# Designing a minibinder for a Paramecium DUF1279 protein

A tyrosine stands out among the isoleucines and methionines of a largely helical site on the target, a DUF1279 domain-containing protein from Paramecium. Every structure and outcome here came from model prediction rather than experiment.

Target sequence, possibly one domain of the protein: MNKIFPQPSDYLAPMTEKEKVLLEKWKSNELGNEKKNAIKIRLFLYLGLSTTAYGLLGIYLVNSIVKDMEKSGIERMEKEALNIADSIKRADFKYARSTEISNQMLKILKYKQVIQGFCCIMGLSYGLAQMRMYVKEYAENYQN

Starting binder, 69 residues: SLKKSKKKMKKKLKKFEKFIKKFFKANPQVSKKARKEFLKSFKEFMILVLGFYDGDIDKAQREVRRLLQ

Modelled complex:
Amino acid sequence: MNKIFPQPSDYLAPMTEKEKVLLEKWKSNELGNEKKNAIKIRLFLYLGLSTTAYGLLGIYLVNSIVKDMEKSGIERMEKEALNIADSIKRADFKYARSTEISNQMLKILKYKQVIQGFCCIMGLSYGLAQMRMYVKEYAENYQN
Amino acid sequence: SLKKSKKKMKKKLKKFEKFIKKFFKANPQVSKKARKEFLKSFKEFMILVLGFYDGDIDKAQREVRRLLQ
């Protein structure tokens, strides 16, 4: 019954009876501070690790794409500049082209942020599902 | 060359898209609307990225705008 990859709808499911009992024991302090702290630490780790992992993945993948774009644009500019013999005209071309590249990169900024933000939201959703799965398992095992 | 660089970028973008679709398959709780909107935004991103390699991002932007209608 232990899922490595829980379904996010799991965190939306109604509380089981065992979860309700665990919650009441938490509220009445029957669990004790040691058990409460262990549960708190595990819950923060699931939420934090999942959100961070998907966030970093999203940042890395999008930044890799943007870096490759910029490198390719600069390479094209340098190749085209070799066809300009006059050093002053060559510098003017590079400046104009660099400005154009920067403006073009701004046009994708919205999409970069949307993709990265969505990856973070996905990580949050998975973290909540992992927290719920842990709580359900803890509640079932605690009744032993 | 730039043609080779574009081809490599297209493969990278398609790999990323495939990963996203696999992720949505593993997580059916994401609403159909949210999934569709994100994949649409990612496809628009791909069109703009590849347009940059073609040297005419404005043409790619017009294509993206047409898809929004």
């Amino acid at each position: 019954m232990n899922k490595i990859f829980p379904q996010p709808s799991d965190y939306l499911a109604p509380m089981t009876e065992k979860e309700k009992v665990l919650l009441e024991k938490w509220k009445s302090n029957e669990l004790g501070n040691e058990k409460k702290n262990a549960i708190k630490i595990r819950l923060f780790l699931y939420l934090g690790l999942s959100t961070t992992a998907y966030g970093l993945l999203g940042i890395y993948l999008v930044n890799s794409i943007v870096k490759d774009m910029e490198k390719s644009g600069i390479e094209r500019m340098e190749k085209e500049a070799l066809n300009i013999a006059d050093s002053i005209k060559r510098a003017d071309f590079k400046y104009a082209r660099s400005t154009e590249i920067s403006n073009q990169m701004l046009k994708i900024l919205k999409y970069k942020q949307v993709i990265q933000g969505f990856c973070c939201i996905m990580g949050l959703s998975y973290g909540l599902a992992q927290m719920r799965m842990y709580v359900k398992e803890y509640a079932e095992n605690y009744q032993n | 060359s730039l043609k080779k660089s574009k081809k490599k970028m297209k493969k990278k973008l398609k790999k990323f898209e495939k990963f996203i679709k696999k992720f949505f398959k593993a997580n059916p709780q994401v609403s159909k609307k949210a999934r569709k909107e994100f994949l649409k935004s990612f496809k628009e991103f791909m069109i703009l990225v590849l347009g940059f390699y073609d040297g005419d991002i404005d043409k790619a932007q017009r294509e993206v705008r047409r898809l929004l209608q």

That tyrosine, the target's Y111, lay against the binder's second helix, while the first helix ran past the target's I65 and I115. Each candidate made one change to the binder and was compared with the incumbent, the best design up to that point.

## The first helix near the target's D68

With K12Y, predicted binding held steady. The lysine had formed a hydrogen bond to the target's S64 and a salt bridge to D68, while tyrosine kept only the packing against I65. Those polar links seemed dispensable, although new contacts from binder F16 and F19 to the target's F118 may have compensated. K12 stayed.

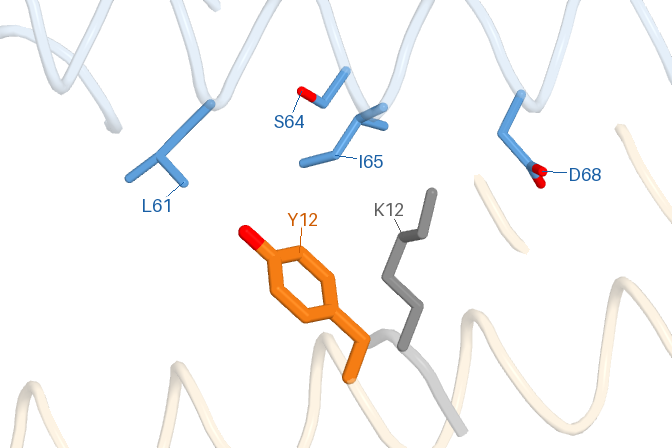
K12Y beside the target's S64, I65 and D68, with the old side chain gray, the new one orange and target residues blue. These views use one predicted model apiece and draw its polar contacts as dashes; the text counts only contacts that most of the models share.

The predicted effect of M9Y was weaker binding. Both side chains lay against the target's I65 and D68, so the local contacts did not explain the drop. A stiff ring may have fitted less comfortably than flexible methionine, which was retained.

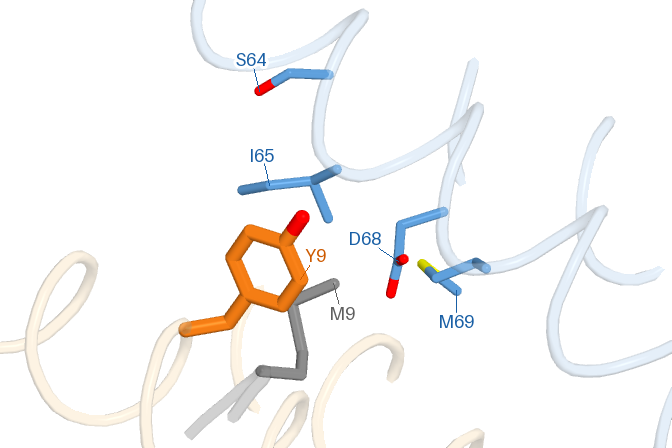
M9Y with the target's S64, I65, D68 and M69.

## The loop after the second helix

In the modelled run, G55L appeared to compromise binding. Glycine had only grazed the target's R76, and leucine rested against it, but binder M9 lost the target's D68 and binder L48 lost I108. Glycine permits backbone angles that leucine disfavors, so the loop may have needed that freedom. G55 stayed.

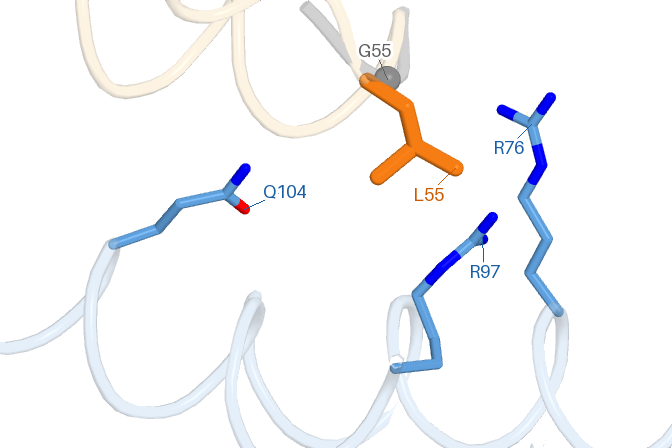
G55L with the target's R76, R97 and Q104.

## The hydrophobic center and its margin

Assessed by prediction, F45L performed like the incumbent and was not adopted. In the second helix, leucine preserved the phenylalanine's contacts with the target's I108, Y111 and I115, though it no longer reached I65. A smaller nonpolar side chain evidently covered enough of this patch.

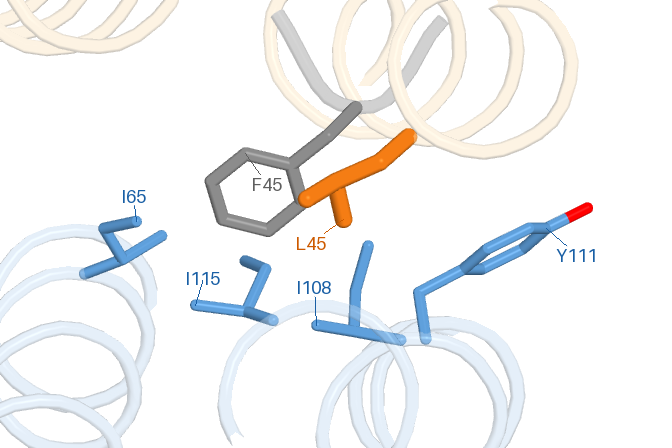
F45L among the target's I65, I108, Y111 and I115.

Predicted binding stayed put with F16M. This first-helix position kept its contact with the target's I115 and exchanged L61 for I65. Methionine seemed an adequate substitute on this oily surface, but offered no reason to replace F16.

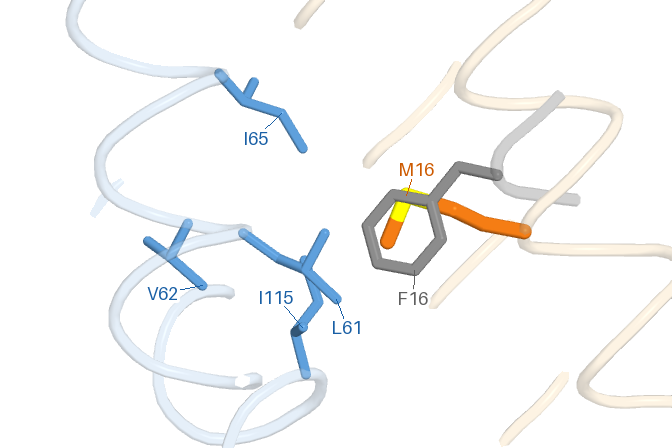
F16M among the target's L61, V62, I65 and I115.

With D58E, modelled binding was about the same. The aspartate in the third helix had no consistent partner, whereas the longer glutamate formed a salt bridge with the target's K107. Charge pairs near solvent often gain little over their interactions with water, which could explain the result. D58 remained.

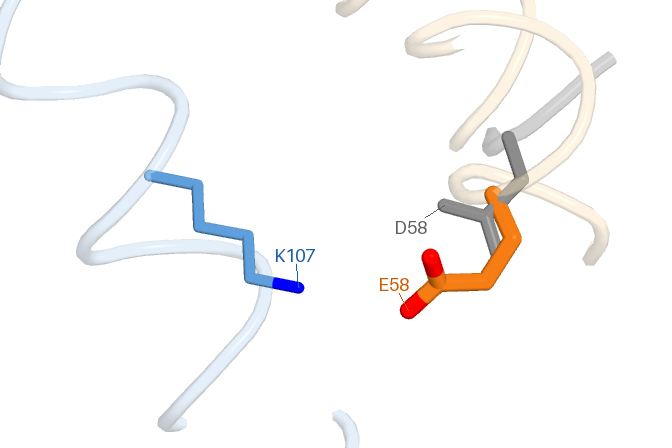
D58E near the target's K107.

The predicted effect of F16D was far weaker binding, and the candidate could not be placed reliably on the target. Phenylalanine had lain against the target's L61 and I115, where a carboxylate would shed water without finding a partner. Since methionine was tolerated, the position probably required hydrophobic bulk more than a ring. F16 stayed.

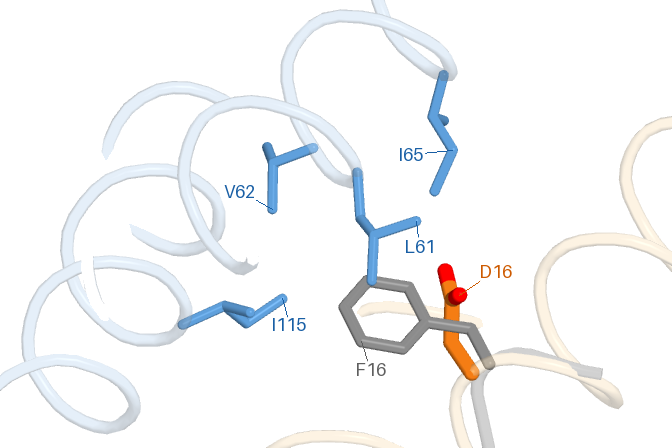
F16D, laid onto the earlier design's pose, with the target's L61, V62, I65 and I115.

## Around the target's M122 and F118

In the predictions, F23T appeared neutral. Near the end of the first helix, phenylalanine had touched the target's M122 and Y126; threonine kept M122 and met Y54 instead. The large ring apparently contributed little that a small side chain could not, and the incumbent stood.

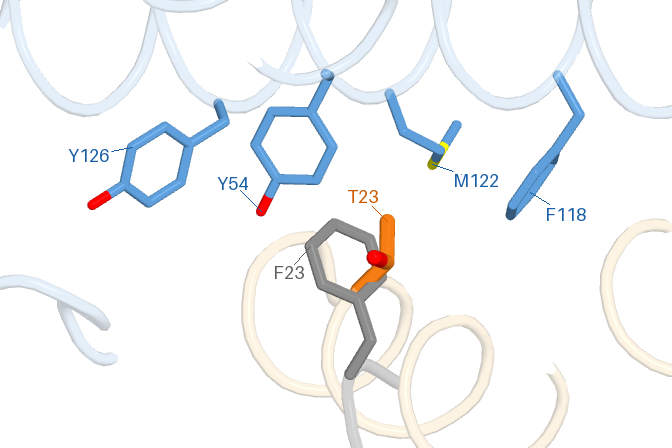
F23T with the target's Y54, F118, M122 and Y126.

The F23M candidate outperformed the incumbent in predicted binding and replaced it. Methionine gave up the target's Y126, kept M122 and reached Y54 and C119. Binder F19 also settled against the target's G58 and L61, and binder A26 against Y126. Threonine had reached Y54 without benefit, so the gain plausibly came from a longer, flexible nonpolar chain that extended to C119 and let the helix seat more closely.

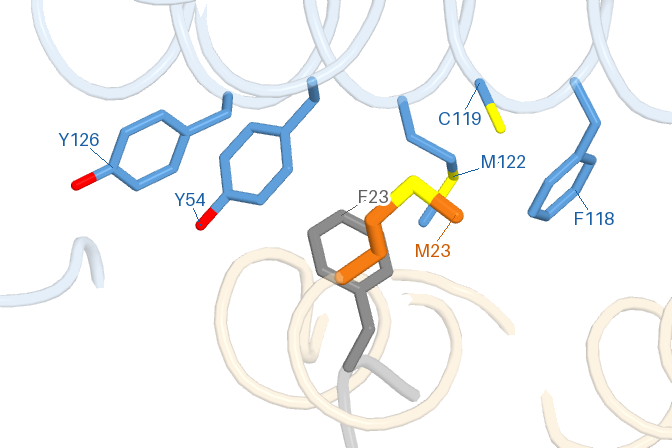
F23M with the target's Y54, F118, C119, M122 and Y126.

Computed binding stayed level when F38V was made on this new incumbent. Valine in the second helix retained the target's F118 but lost I115. Binder F16 and F45 also bordered I115, perhaps making that contact redundant. F38 was kept.

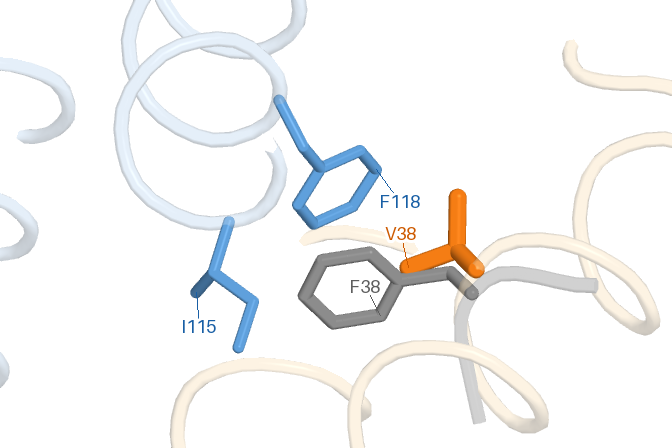
F38V with the target's I115 and F118.

## The connecting loop and the target's M69 patch

With P28V, predicted binding held steady. Both residues touched the target's P8 from the loop joining the first two helices, and no other contact shifted. Proline's rigidity did not seem essential, but P28 stayed.

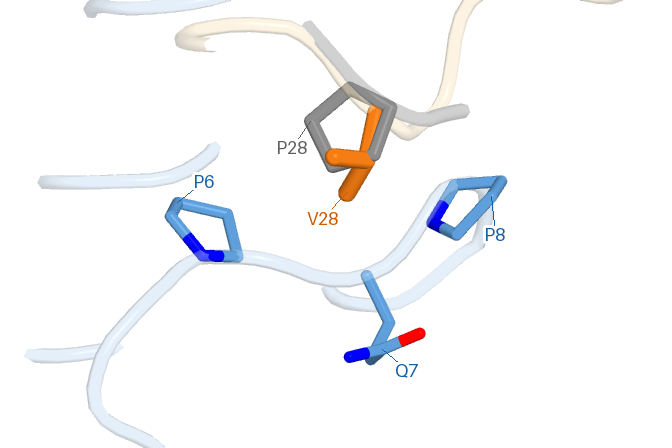
P28V near the target's P6, Q7 and P8.

The computed effect of V49Q was much weaker binding, with no trustworthy arrangement of the complex. Valine in the second helix had nestled against the target's I65 and M69. Glutamine probably brought too much length, and an amide without hydrogen-bond partners, into that nonpolar space. V49 was retained.

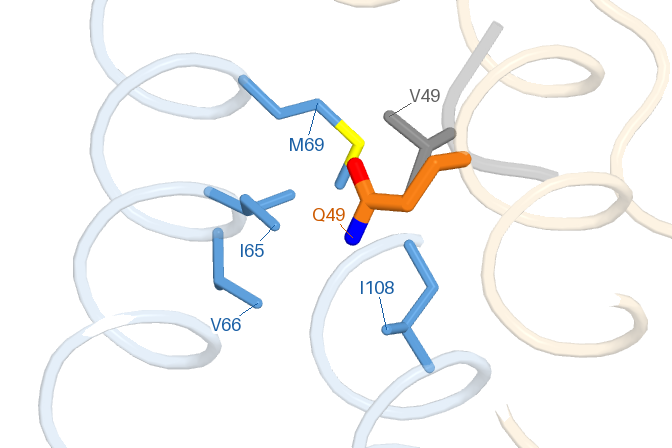
V49Q with the target's I65, V66, M69 and I108.

As modelled, Q29E appeared neutral. The loop glutamine had touched the target's P8 and Y11 and hydrogen-bonded to S125; glutamate touched only P8 and S9. Binder N27 also lost its bond to the backbone of the target's Y126. This edge seemed able to rearrange at little cost, and Q29 stayed.

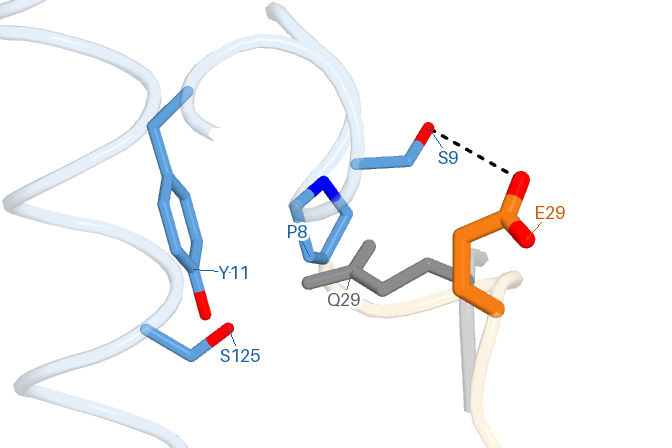
Q29E with the target's P8, S9, Y11 and S125.

Assessed computationally, N27I matched the incumbent and was set aside. Asparagine had hydrogen-bonded to the target's S125 and to the backbone of M122 and Y126. Isoleucine lost those bonds but still lay against M122 and Y126. Nonpolar contact may have offset the loss, or the bonds may have been worth little.

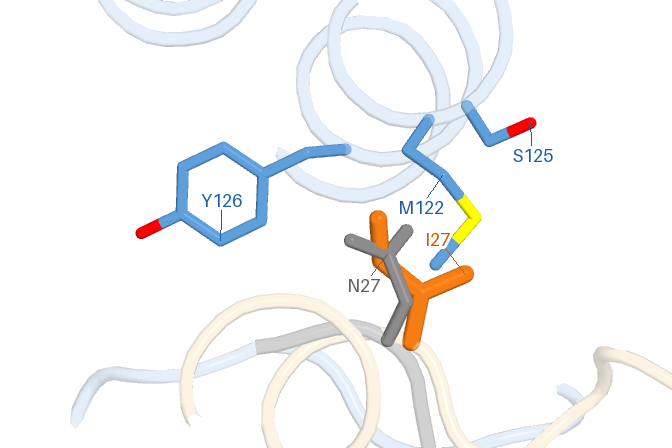
N27I with the target's M122, S125 and Y126.

## The target's C119 recess and the helix bearing Y111

Predicted binding went down with M23Y. Tyrosine kept the target's M122 but traded Y54 and C119 for P8 and F118, and binder F19 lost the target's Y54 too. Like the original phenylalanine, this ring did not reach C119, suggesting that rigid aromatics suited the recess less well. M23 stayed.

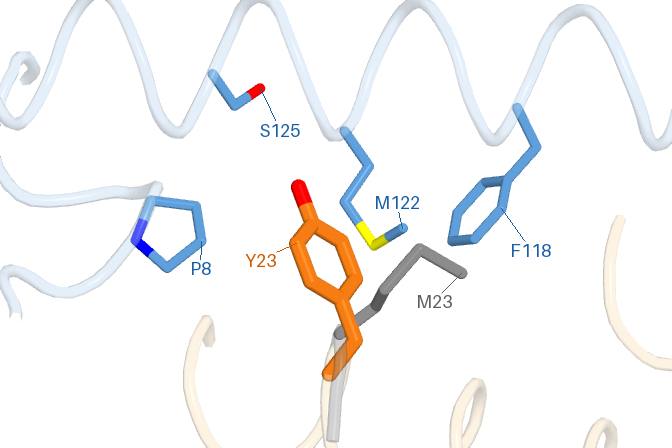
M23Y, with the old binder laid onto the new pose, beside the target's P8, F118, M122 and S125.

With F45I, predicted binding was essentially unchanged. Isoleucine held the target's I108 and Y111 while releasing I65 and I115. Together with the leucine result, this suggested that nonpolar cover of I108 and Y111 mattered more than aromaticity. F45 remained.

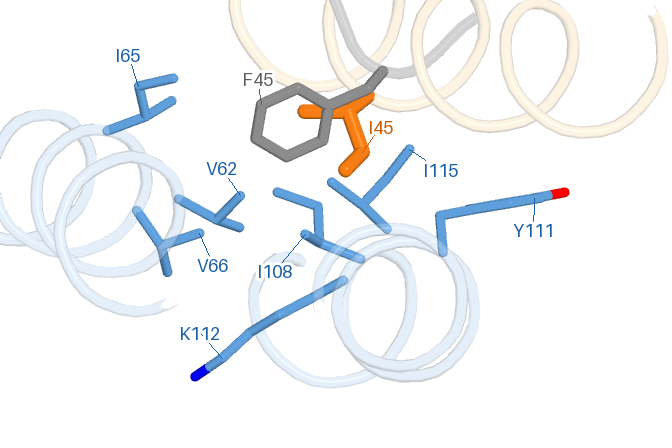
F45I among the target's V62, I65, V66, I108, Y111, K112 and I115.

The expected effect of E37F was stronger binding, and it became the incumbent. The glutamate in the second helix had made no lasting contact, whereas phenylalanine lay against the target's V114. Binder F45 also gained the target's V62, although binder I57 and Q61 let go of Q104 and K107. Similar shifts had accompanied the neutral F38V, so covering V114 was the likelier source of the gain.

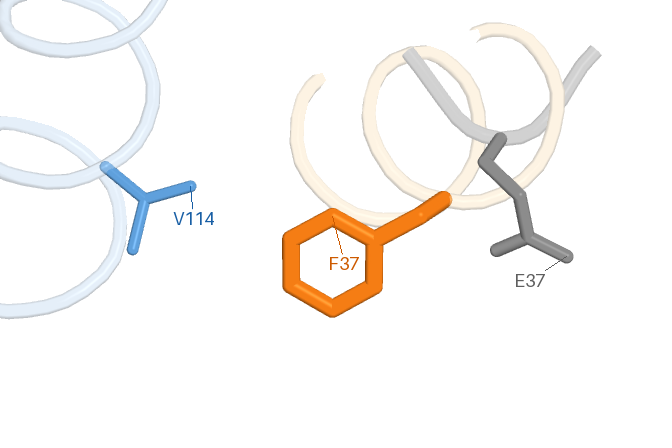
E37F beside the target's V114.

In the predictions, M23R appeared to compromise binding and was not kept. Arginine hydrogen-bonded to the target's Y54 and still touched M122, but lost F118 and C119, while binder F19 came away from the target's Y54 and G58. Length and flexibility were apparently insufficient when the side chain ended in a charge.

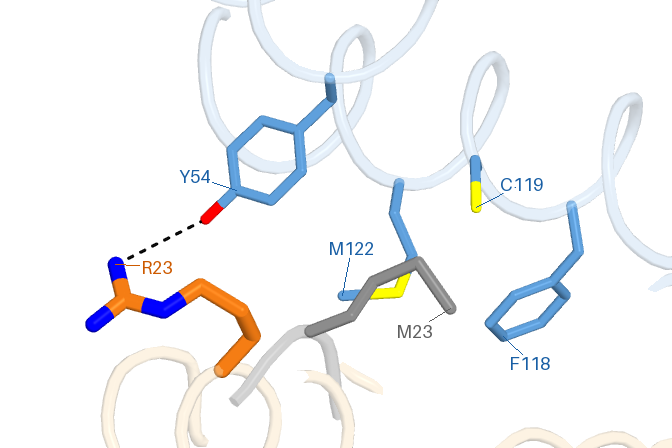
M23R with the target's Y54, F118, C119 and M122.

## The whole interface

The best design carried F23M/E37F. It was predicted to bind far better than the start, with a confidently modelled interface.

Final sequence: SLKKSKKKMKKKLKKFEKFIKKMFKANPQVSKKARKFFLKSFKEFMILVLGFYDGDIDKAQREVRRLLQ

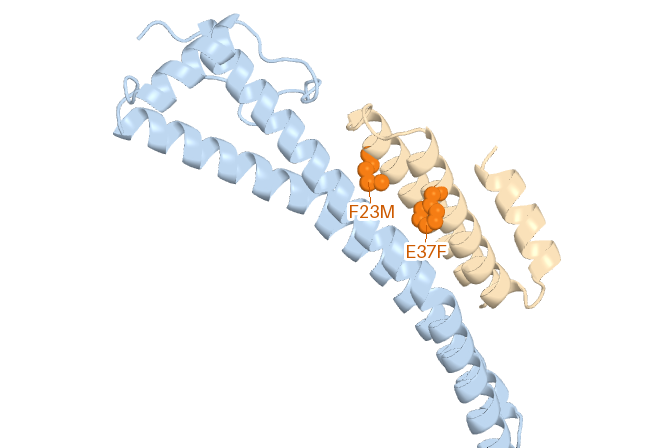
The final complex, with the target pale blue, the binder pale orange and the side chains changed by F23M/E37F as orange spheres.

The predictions favored a continuous hydrophobic face across the binder's first two helices. Position 16 needed a sizeable nonpolar side chain near the target's L61, I65 and I115, and position 49 favored compact valine over glutamine against I65 and M69. Position 45 accepted phenylalanine, leucine or isoleucine over I108 and Y111. Methionine did best at 23, reaching the target's Y54, C119 and M122, and phenylalanine at 37 extended the face to V114. Binder F19, L48, F52 and Y53 also lined the interface but were never varied.

The changes to avoid were charged or polar replacements at binder positions 16 and 49, rings or arginine at 23, tyrosine at 9 and leucine in place of G55. Adding or removing peripheral hydrogen bonds and salt bridges made little predicted difference, and the modelled gains came from fitting nonpolar side chains to nonpolar target surface.